# Nanobody design against filamentous hemagglutinin

The target is filamentous hemagglutinin from Actinomycetes, represented by a sequence that may be a single domain of the protein. The binder is a 112-residue nanobody (VHH), numbered sequentially along its chain.

Target sequence: MPKTKKPKPSPAGTVNASAGIFTPVVQKLRTGKRPAGGSSNNPVQALDVGSYESLKKREKVGDNLEHDHIPSSAALKKAEEKRLGRKLTPQEARDLHQRGSAIEVPKDVHAKSDTYRGRNTPTQIGSDAADLSAAAKRDYATTRANLLAKGYSAKDVDAALDALKAENRKKGIL

Starting nanobody: EVQLVESGGGLVQAGGSLRLSCVASGIPIGDNNLAWYRQPPGNERDWVATINRDDPVEADSVKGRFTVSRDNAKNTLYLQMNSLEPEDTATYYCWDNEYSIWGQGTLVTVSS

Co-folded model of the target and the binder:
Amino acid sequence: MPKTKKPKPSPAGTVNASAGIFTPVVQKLRTGKRPAGGSSNNPVQALDVGSYESLKKREKVGDNLEHDHIPSSAALKKAEEKRLGRKLTPQEARDLHQRGSAIEVPKDVHAKSDTYRGRNTPTQIGSDAADLSAAAKRDYATTRANLLAKGYSAKDVDAALDALKAENRKKGIL
Amino acid sequence: EVQLVESGGGLVQAGGSLRLSCVASGIPIGDNNLAWYRQPPGNERDWVATINRDDPVEADSVKGRFTVSRDNAKNTLYLQMNSLEPEDTATYYCWDNEYSIWGQGTLVTVSS
């Protein structure tokens, strides 16, 4: 992830026009309202959907799974910087990272995403930030293809992607 | 103030080794997604290695030669670089993906 400027301390901003939209979604995910997550005996599983933070709290070392932001955390942060007209503070950046929508996928599926590490160039981050909905749609398609190639059923993959789309719609990402 | 500070760079002959350190202050590194990048002279930053919790991943170009690790007690990320080649010459940067912060960089020069 490239860095262009040192952040300045500033009052907290939001990813979209309403911070309340993020807060209620994150709280619902953390209370375990989803059938696949939210009890002490339910470690994270492939195709689980929620905030990055909610998936990370359930992660298990060695399970060969990763939490994949869709759209990417870098795009979310850049979009908010453009909206605010300033750099995010480190805490604002972390808050967006933690609350961003994510899907749990095998490491090799994550490694094939269009936004994985070096493929998420500064140019792509900038264009993704300008149209988060287009970025998400690209990422849904790539993730779907890679999960199907890994052997997941279309039914399960589409159910997970529908949940991810619903999470993003609450944030104004159609 | 939140900072990442790299150290351990320098001039080394081909085939040599260096260990880079990245000390964080103002934030805990915890089990954050942490990475090393490098910027060769006149080029863009390239990803080198990432550690997510306990799972290190290194770029193909450094696989088997470089190892990323961390010590949470010292709030420090490490990059052990062995069998260095002149093409490894670059400024090496530490990155915390969750807080979106870079270090200032440490220069590694590998001479033949």
């Amino acid at each position: 992830m490239p860095k262009t400027k040192k952040p300045k301390p500033s009052p907290a901003g939001t990813v979209n026009a309403s911070a309340g939209i993020f807060t209620p979604v994150v709280q619902k995910l953390r209370t375990g309202k989803r059938p696949a997550g939210g009890s002490s005996n339910n470690p994270v599983q492939a195709l689980d959907v929620g905030s990055y933070e909610s998936l990370k709290k359930r992660e298990k070392v060695g399970d060969n799974l990763e939490h994949d932001h869709i759209p990417s955390s870098a795009a979310l942060k850049k979009a908010e910087e453009k909206r605010l007209g300033r750099k995010l503070t480190p805490q604002e950046a972390r808050d967006l990272h933690q609350r961003g929508s994510a899907i749990e996928v095998p490491k090799d599926v994550h490694a094939k995403s269009d936004t994985y590490r070096g493929r998420n160039t500064p140019t792509q981050i900038g264009s993704d930030a300008a149209d988060l909905s287009a970025a998400a749609k690209r990422d849904y398609a790539t993730t779907r293809a890679n999960l199907l190639a890994k052997g997941y059923s279309a039914k399960d993959v589409d159910a997970a992607l529908d949940a991810l789309k619903a999470e993003n719609r609450k944030k104004g990402i159609l | 103030e939140v900072q990442l500070v790299e150290s351990g760079g320098g001039l080394v002959q081909a085939g040599g080794s260096l260990r880079l350190s990245c000390v964080a202050s103002g934030i805990p590194i915890g089990d954050n997604n942490l990475a090393w990048y490098r910027q060769p002279p006149g080029n863009e930053r390239d990803w080198v290695a990432t550690i997510n919790r306990d799972d290190p991943v290194e770029a193909d170009s450094v696989k088997g030669r470089f190892t990323v690790s961390r010590d949470n007690a010292k709030n420090t990320l490490y990059l052990q670089m062995n069998s260095l080649e002149p093409e490894d010459t670059a400024t090496y940067y530490c990155w915390d993906n969750e807080y979106s912060i870079w270090g200032q960089g440490t220069l590694v020069t590998v001479s033949s």

The site on the target is largely helical and rich in charge. Helices supply Y52, K56, K77, E81, K107 and the stretch from P90 to Q98, while E66 and H67 lie in strand, and E59 and Y116 to G118 in loops. At the start, the binder's CDR1 and CDR2 reach target K56, E59, K107 and R117, and its CDR3 lies against K77, P90 and R94.

All structures and binding changes described here are computed, and none has been checked by measurement. Each round is compared with the working design, the best-scoring sequence up to that point.

## Round 1: D55S

With D55S in CDR2, predicted binding is essentially unchanged. The aspartate forms a salt bridge with target K107, whereas the shorter, neutral serine only grazes that lysine. The ion pair seems to contribute little, perhaps because water competes well for both charges. The starting sequence remains the working design.

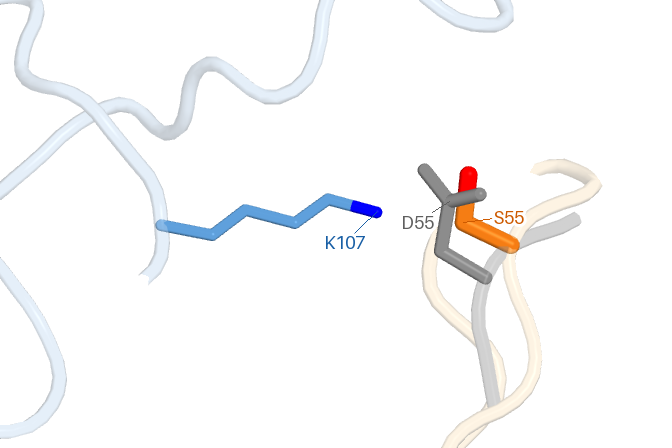
D55S beside target K107, with the old side chain in gray, the new one in orange and target residues in blue. Only one of the repeated predictions is pictured each time, with dashes for its possible hydrogen bonds; only those that persist from model to model count as bonds in the text.

## Round 2: W95F/S100D

The CDR3 pair W95F/S100D scores about level with the working design. Neither aromatic residue at position 95 touches the target consistently. At position 100, a hydrogen bond to target K77 becomes a salt bridge. The pose shifts, bringing binder D31 and N52 into closer contact with target K56. The separate effects cannot be resolved, and neither substitution is kept.

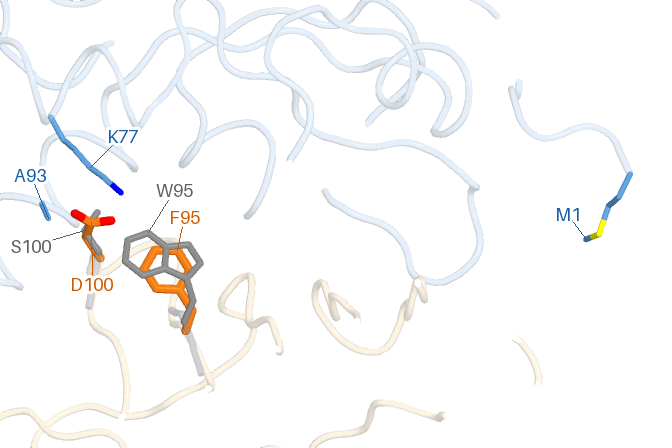
W95F/S100D with target M1, K77 and A93.

## Round 3: S100G

S100G is expected to reduce affinity sharply. The serine hydrogen-bonds to target K77, and the glycine variant cannot be placed on the target with confidence. Losing the hydroxyl, making CDR3 more flexible, or both could be responsible. Serine stays.

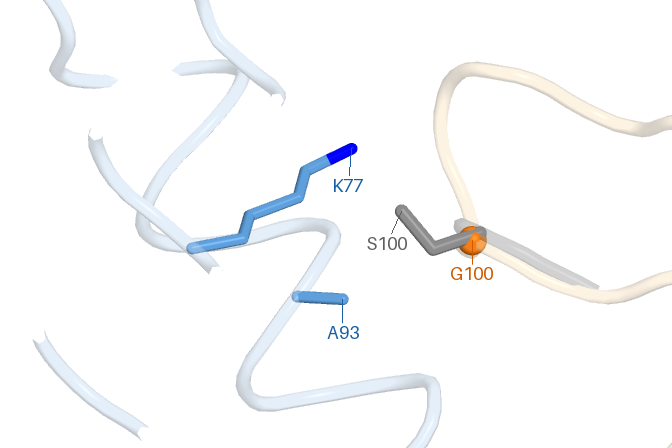
S100G overlaid on the earlier pose, near target K77 and A93.

## Round 4: N33E

For N33E in CDR1, predicted affinity is much higher. The asparagine has no lasting contact, but the longer, negatively charged glutamate forms a salt bridge with target R117. Binder W47 and T50 already lie against this arginine, so the gain plausibly comes from giving a partly enclosed charge a partner. Binder E98 loses its salt bridge to target K56, yet N33E enters the working design.

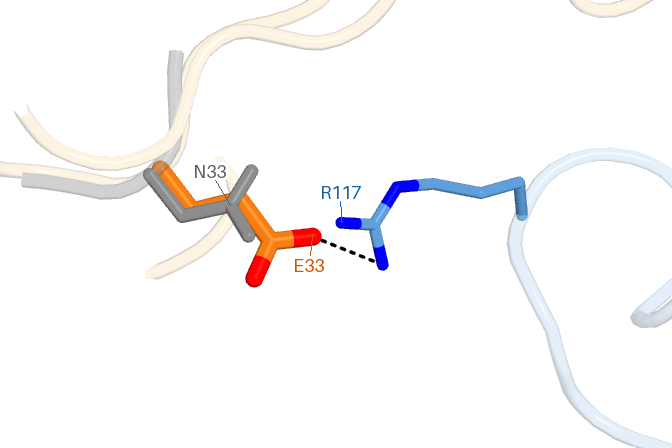
N33E with target R117.

## Round 5: N52Y

N52Y in CDR2 improves predicted binding. Where asparagine only brushes target K56, tyrosine reaches far enough to hydrogen-bond with target Y52, K56 and H67. Neighbouring binder R53 also gains a hydrogen bond to the backbone of target L65. A large ring with a polar tip appears to suit this part of the site, and the working design becomes N33E/N52Y.

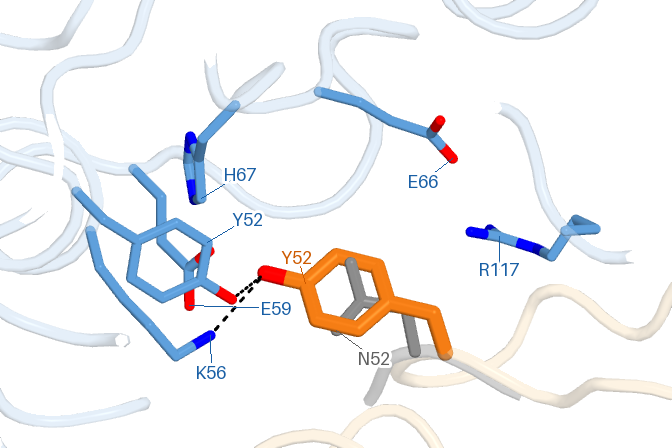
N52Y among target Y52, K56, E59, E66, H67 and R117.

## Round 6: R53Y/D54W

The predicted effect of R53Y/D54W in CDR2 is negative. Binder R53 gives up its salt bridge to target E59 and its hydrogen bond to the L65 backbone. The tyrosine instead rests against target K56, E59 and H67, hydrogen-bonding to the histidine, while W54 finds new contact with target V61. The pose moves, and binder Y52 loses its hydrogen bonds to target Y52 and K56. The added packing seems not to repay these losses, and the pair is dropped.

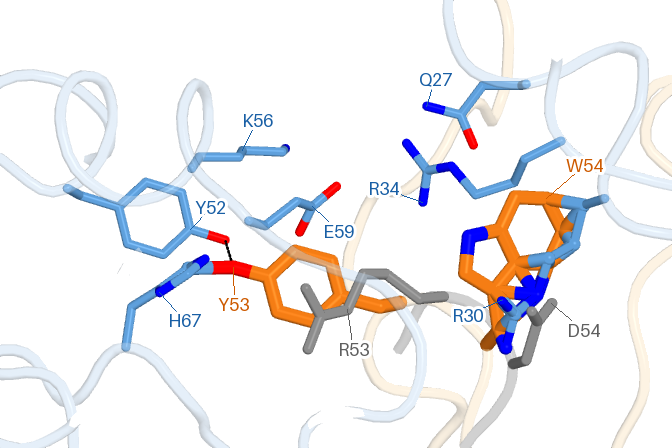
R53Y/D54W near target Y52, K56, E59 and H67, with the old binder overlaid on the new pose.

## Round 7: R53F

R53F scores below the working design. Phenylalanine lies against target K56 and E59 but can reproduce neither the arginine's salt bridge nor its hydrogen bond. Binder Y52 also loses its hydrogen bond to target K56, although binder E98 regains a salt bridge there. The result suggests that target E59 prefers a positive partner to a nonpolar ring, so arginine stays.

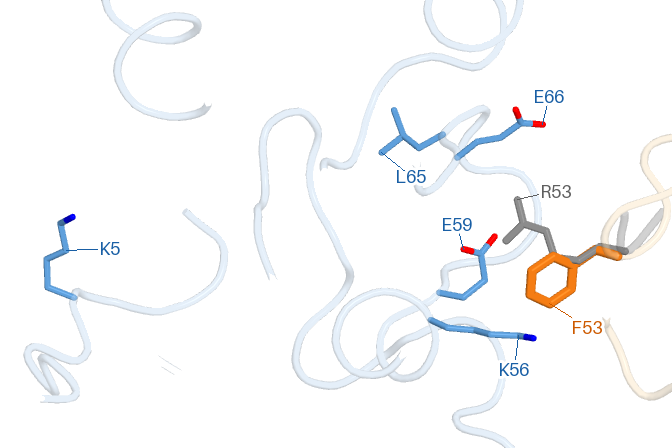
R53F with target K56, E59, L65 and E66.

## Round 8: R53Y/Y99N

Predicted affinity is far lower with R53Y/Y99N. The pair removes both the CDR2 salt bridge to target E59 and the CDR3 tyrosine that lies on target P90 and R94 and hydrogen-bonds to the latter. No reliable pose emerges, and the loss cannot be assigned to either substitution. Both are discarded.

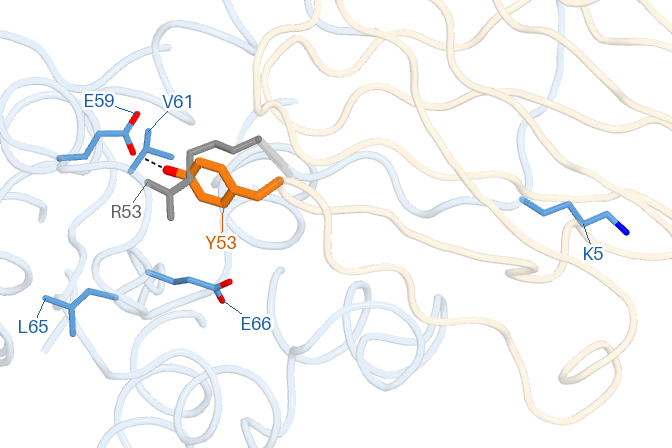
The R53Y substitution near target E59, V61, L65 and E66.

## Round 9: Y99K

Y99K in CDR3 greatly reduces predicted binding. The model no longer settles on a trustworthy pose, so the lysine's contacts are unknown. Lysine lacks the flat face that tyrosine presents to target P90 and R94, and it would bring a positive charge near the arginine; either could matter. Tyrosine is retained.

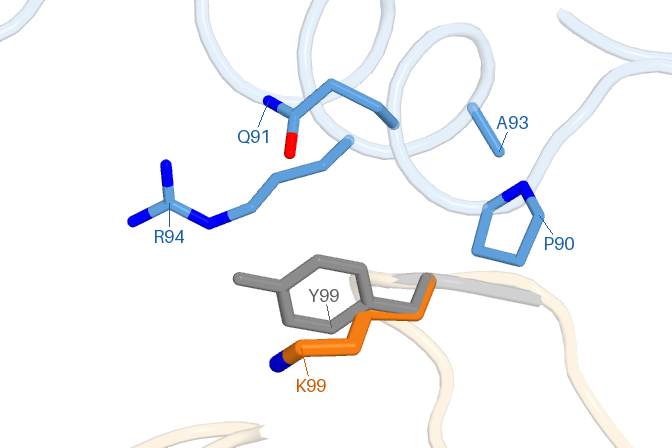
Y99K overlaid on the earlier pose, beside target P90, Q91, A93 and R94.

## Round 10: R53K/S100D

R53K/S100D is expected to enhance affinity. In CDR2, lysine preserves the salt bridge to target E59, though it loses the L65 hydrogen bond and sits near the like-charged target K56. In CDR3, aspartate rests against target K77 in place of the serine's hydrogen bond, close to the like-charged E81. Binder V57 gains contact with target Y116, while binder Y52 loses its hydrogen bond to K56.

These mixed changes do not clearly explain the gain, and neither substitution can be credited alone. Both join the working design.

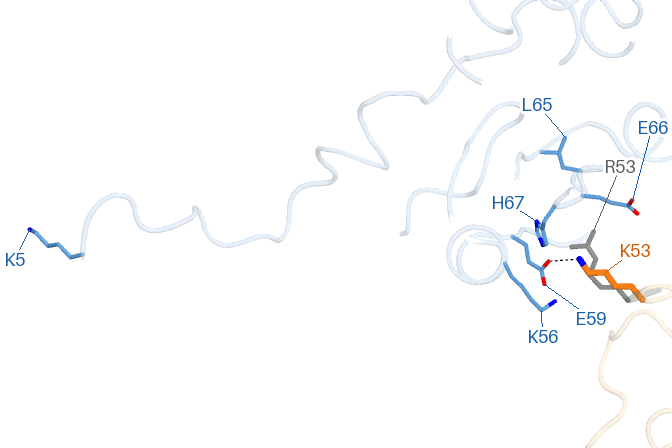
R53K with target K56, E59, L65, E66 and H67.

## Round 11: D31Y

With D31Y in CDR1, predicted affinity is lower. In the working design, the aspartate forms a salt bridge with target K56 despite lying near the acidic E59. Tyrosine holds K56 only through a backbone hydrogen bond. Binder K53 gains a salt bridge to target D63, but binder E33 and V57 lose their packing on target R117 and Y116. The acid appears worth its proximity to E59, and it stays.

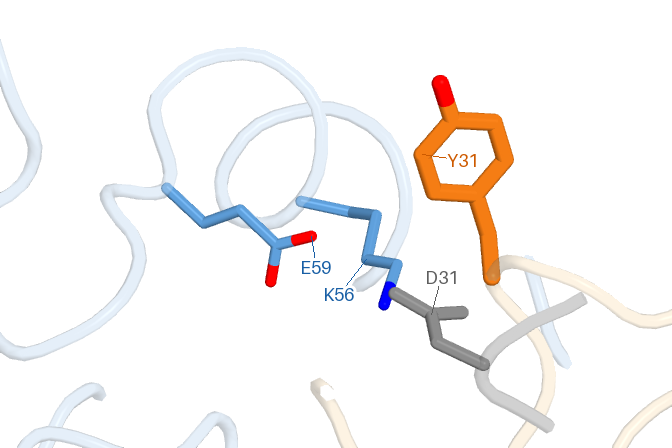
D31Y with target K56 and E59.

## Round 12: Y99D

Y99D scores far below the working design. The aspartate makes a salt bridge with target R94 but gives up the ring's packing on P90 and R94. Binder E98 loses its own salt bridge to R94, and binder E33 its packing on target R117. Charge pairing does not seem to replace aromatic surface here, and the substitution is rejected.

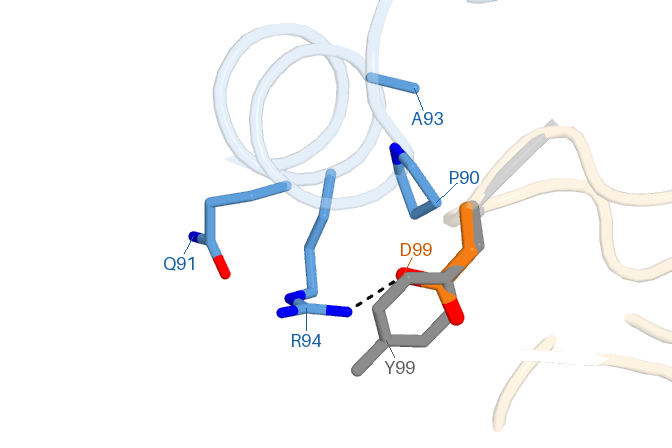
Y99D with target P90, Q91, A93 and R94.

## Round 13: Y52W

The predicted effect of Y52W in the binder's CDR2 is strongly negative. The tyrosine hydrogen-bonds to target Y52 and lies against target E66 and R117. Tryptophan touches E66 and H67 but loses the hydrogen bond and the R117 contact, and packing by binder E33 and V57 also disappears. The position probably needs tyrosine's shape and hydroxyl more than extra bulk, so it is left as it is.

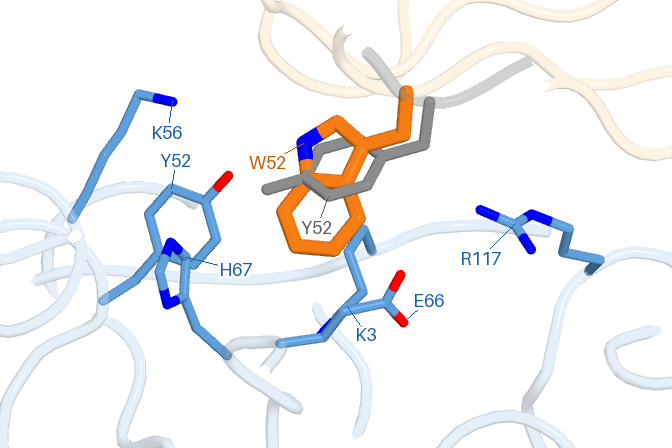
Binder Y52W among target Y52, K56, E66, H67 and R117.

## Round 14: K53N

Predicted binding falls steeply with K53N. The short, neutral asparagine loses the salt bridge to target E59 and only skims K56, E59 and V61. Binder Y52 gains hydrogen bonds to target K56 and H67 but leaves E66. Relieving the like-charge approach to K56 apparently counts for less than pairing with E59, and lysine stays.

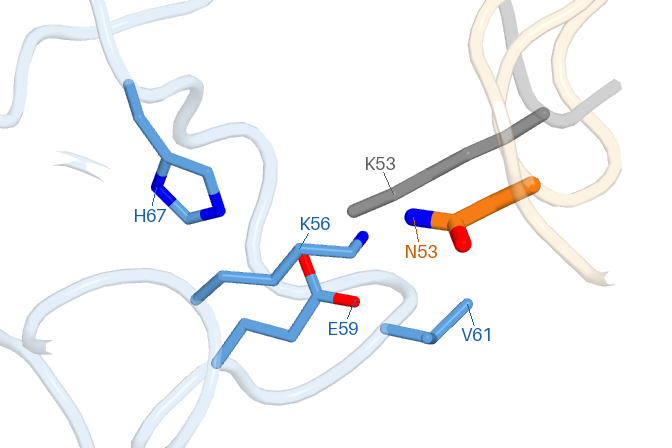
K53N with target K56, E59, V61 and H67.

## Round 15: Y99R

Y99R is expected to reduce affinity substantially. Arginine still lies on target P90 and R94, but like charges now meet where tyrosine made a hydrogen bond to R94. The pose shifts, and binder V2, E33 and Y52 lose packing on target P90, R117 and E66, respectively. Covering this patch is apparently not enough when the side chain is charged, and tyrosine remains.

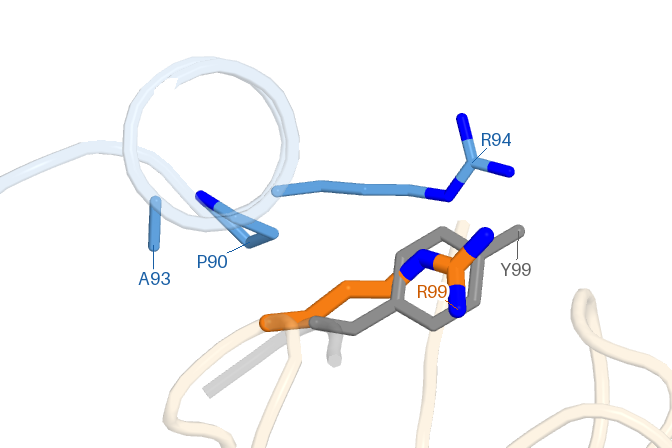
Y99R near target P90, A93 and R94, with the old binder overlaid on the new pose.

## Round 16: N97Y/Y99E

For the CDR3 pair N97Y/Y99E, predicted affinity is much lower. Binder N97 has a backbone hydrogen bond to target K77, and Y99 covers P90 and R94; the variant's placement is too uncertain to say what replaces these contacts. The result fits the other losses at position 99, but the effect of N97Y is not isolated. Neither is kept.

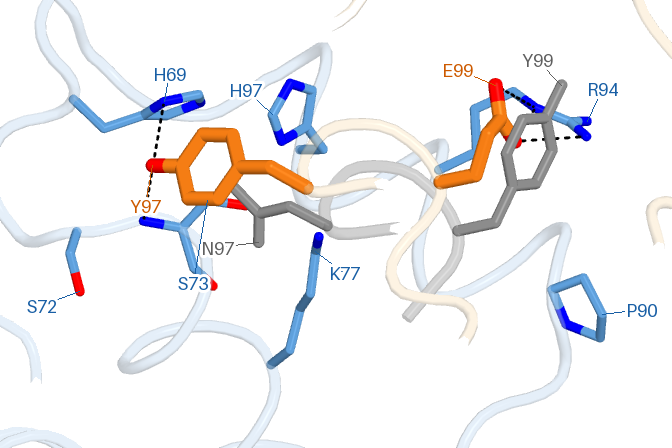
N97Y/Y99E near target K77, P90, R94 and H97.

## Round 17: E98Q/I101V

E98Q/I101V in CDR3 leaves predicted binding about the same. Glutamine keeps the backbone-to-backbone hydrogen bond with target R94 and the packing on R94 and H97, but loses the R94 salt bridge and hydrogen bonds to K77 and Q98. Valine touches target P90 as isoleucine does. Backbone position and packing may matter more than charge at position 98. The working design is unchanged.

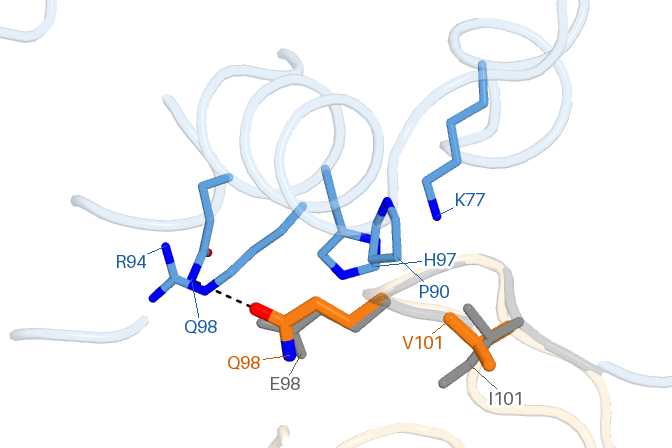
E98Q/I101V with target K77, P90, R94, H97 and Q98.

## Round 18: K53Q

K53Q scores far below the working design. Glutamine reaches target E59, but with a neutral hydrogen bond in place of the salt bridge. The pose moves, and binder E33 and V57 lose packing on target R117 and Y116. Together with the asparagine and phenylalanine results, this points to a need for positive charge at position 53. Lysine is retained.

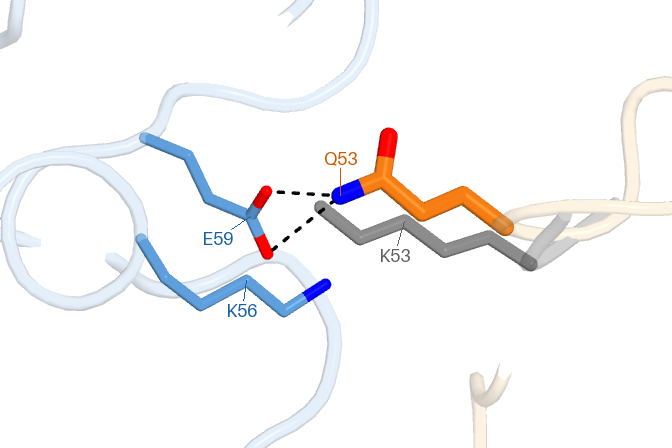
K53Q near target K56 and E59, with the old binder overlaid on the new pose.

## The resulting design

The best design overall is N33E/N52Y/R53K/S100D, reached in round 10. Its predicted affinity is far higher than that of the starting nanobody, and its interface is modelled with confidence.

Final nanobody: EVQLVESGGGLVQAGGSLRLSCVASGIPIGDNELAWYRQPPGNERDWVATIYKDDPVEADSVKGRFTVSRDNAKNTLYLQMNSLEPEDTATYYCWDNEYDIWGQGTLVTVSS

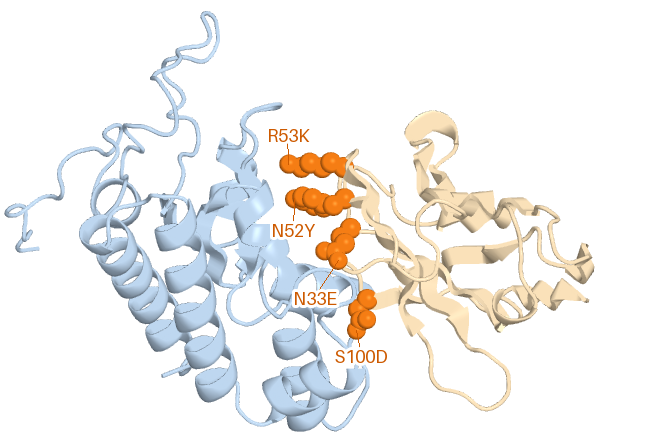
The whole final complex, with the target in pale blue, the binder in pale orange and side chains that differ from the start as orange spheres.

## What this target wants from a binder

The predictions favor specific charge partners in CDR1 and CDR2: glutamate at binder position 33 for target R117, aspartate at 31 for target K56, and lysine or arginine at 53 for target E59. They also favor two binder tyrosines. The one at 52 hydrogen-bonds to target Y52 and lies against E66 and R117, while the one at 99 covers target P90 and R94. At binder position 100, a small polar or acidic side chain suits target K77.

There appears to be more freedom at binder position 55 and, judging only from paired substitutions, at 95, 98 and 101. The predictions argue against neutral residues at 53, charged residues of either sign at 99, tyrosine at 31, tryptophan at 52 and glycine at 100. They favor a new salt bridge where it fills an unused position, as at 33, but not where it costs the tyrosine's packing on P90 and R94.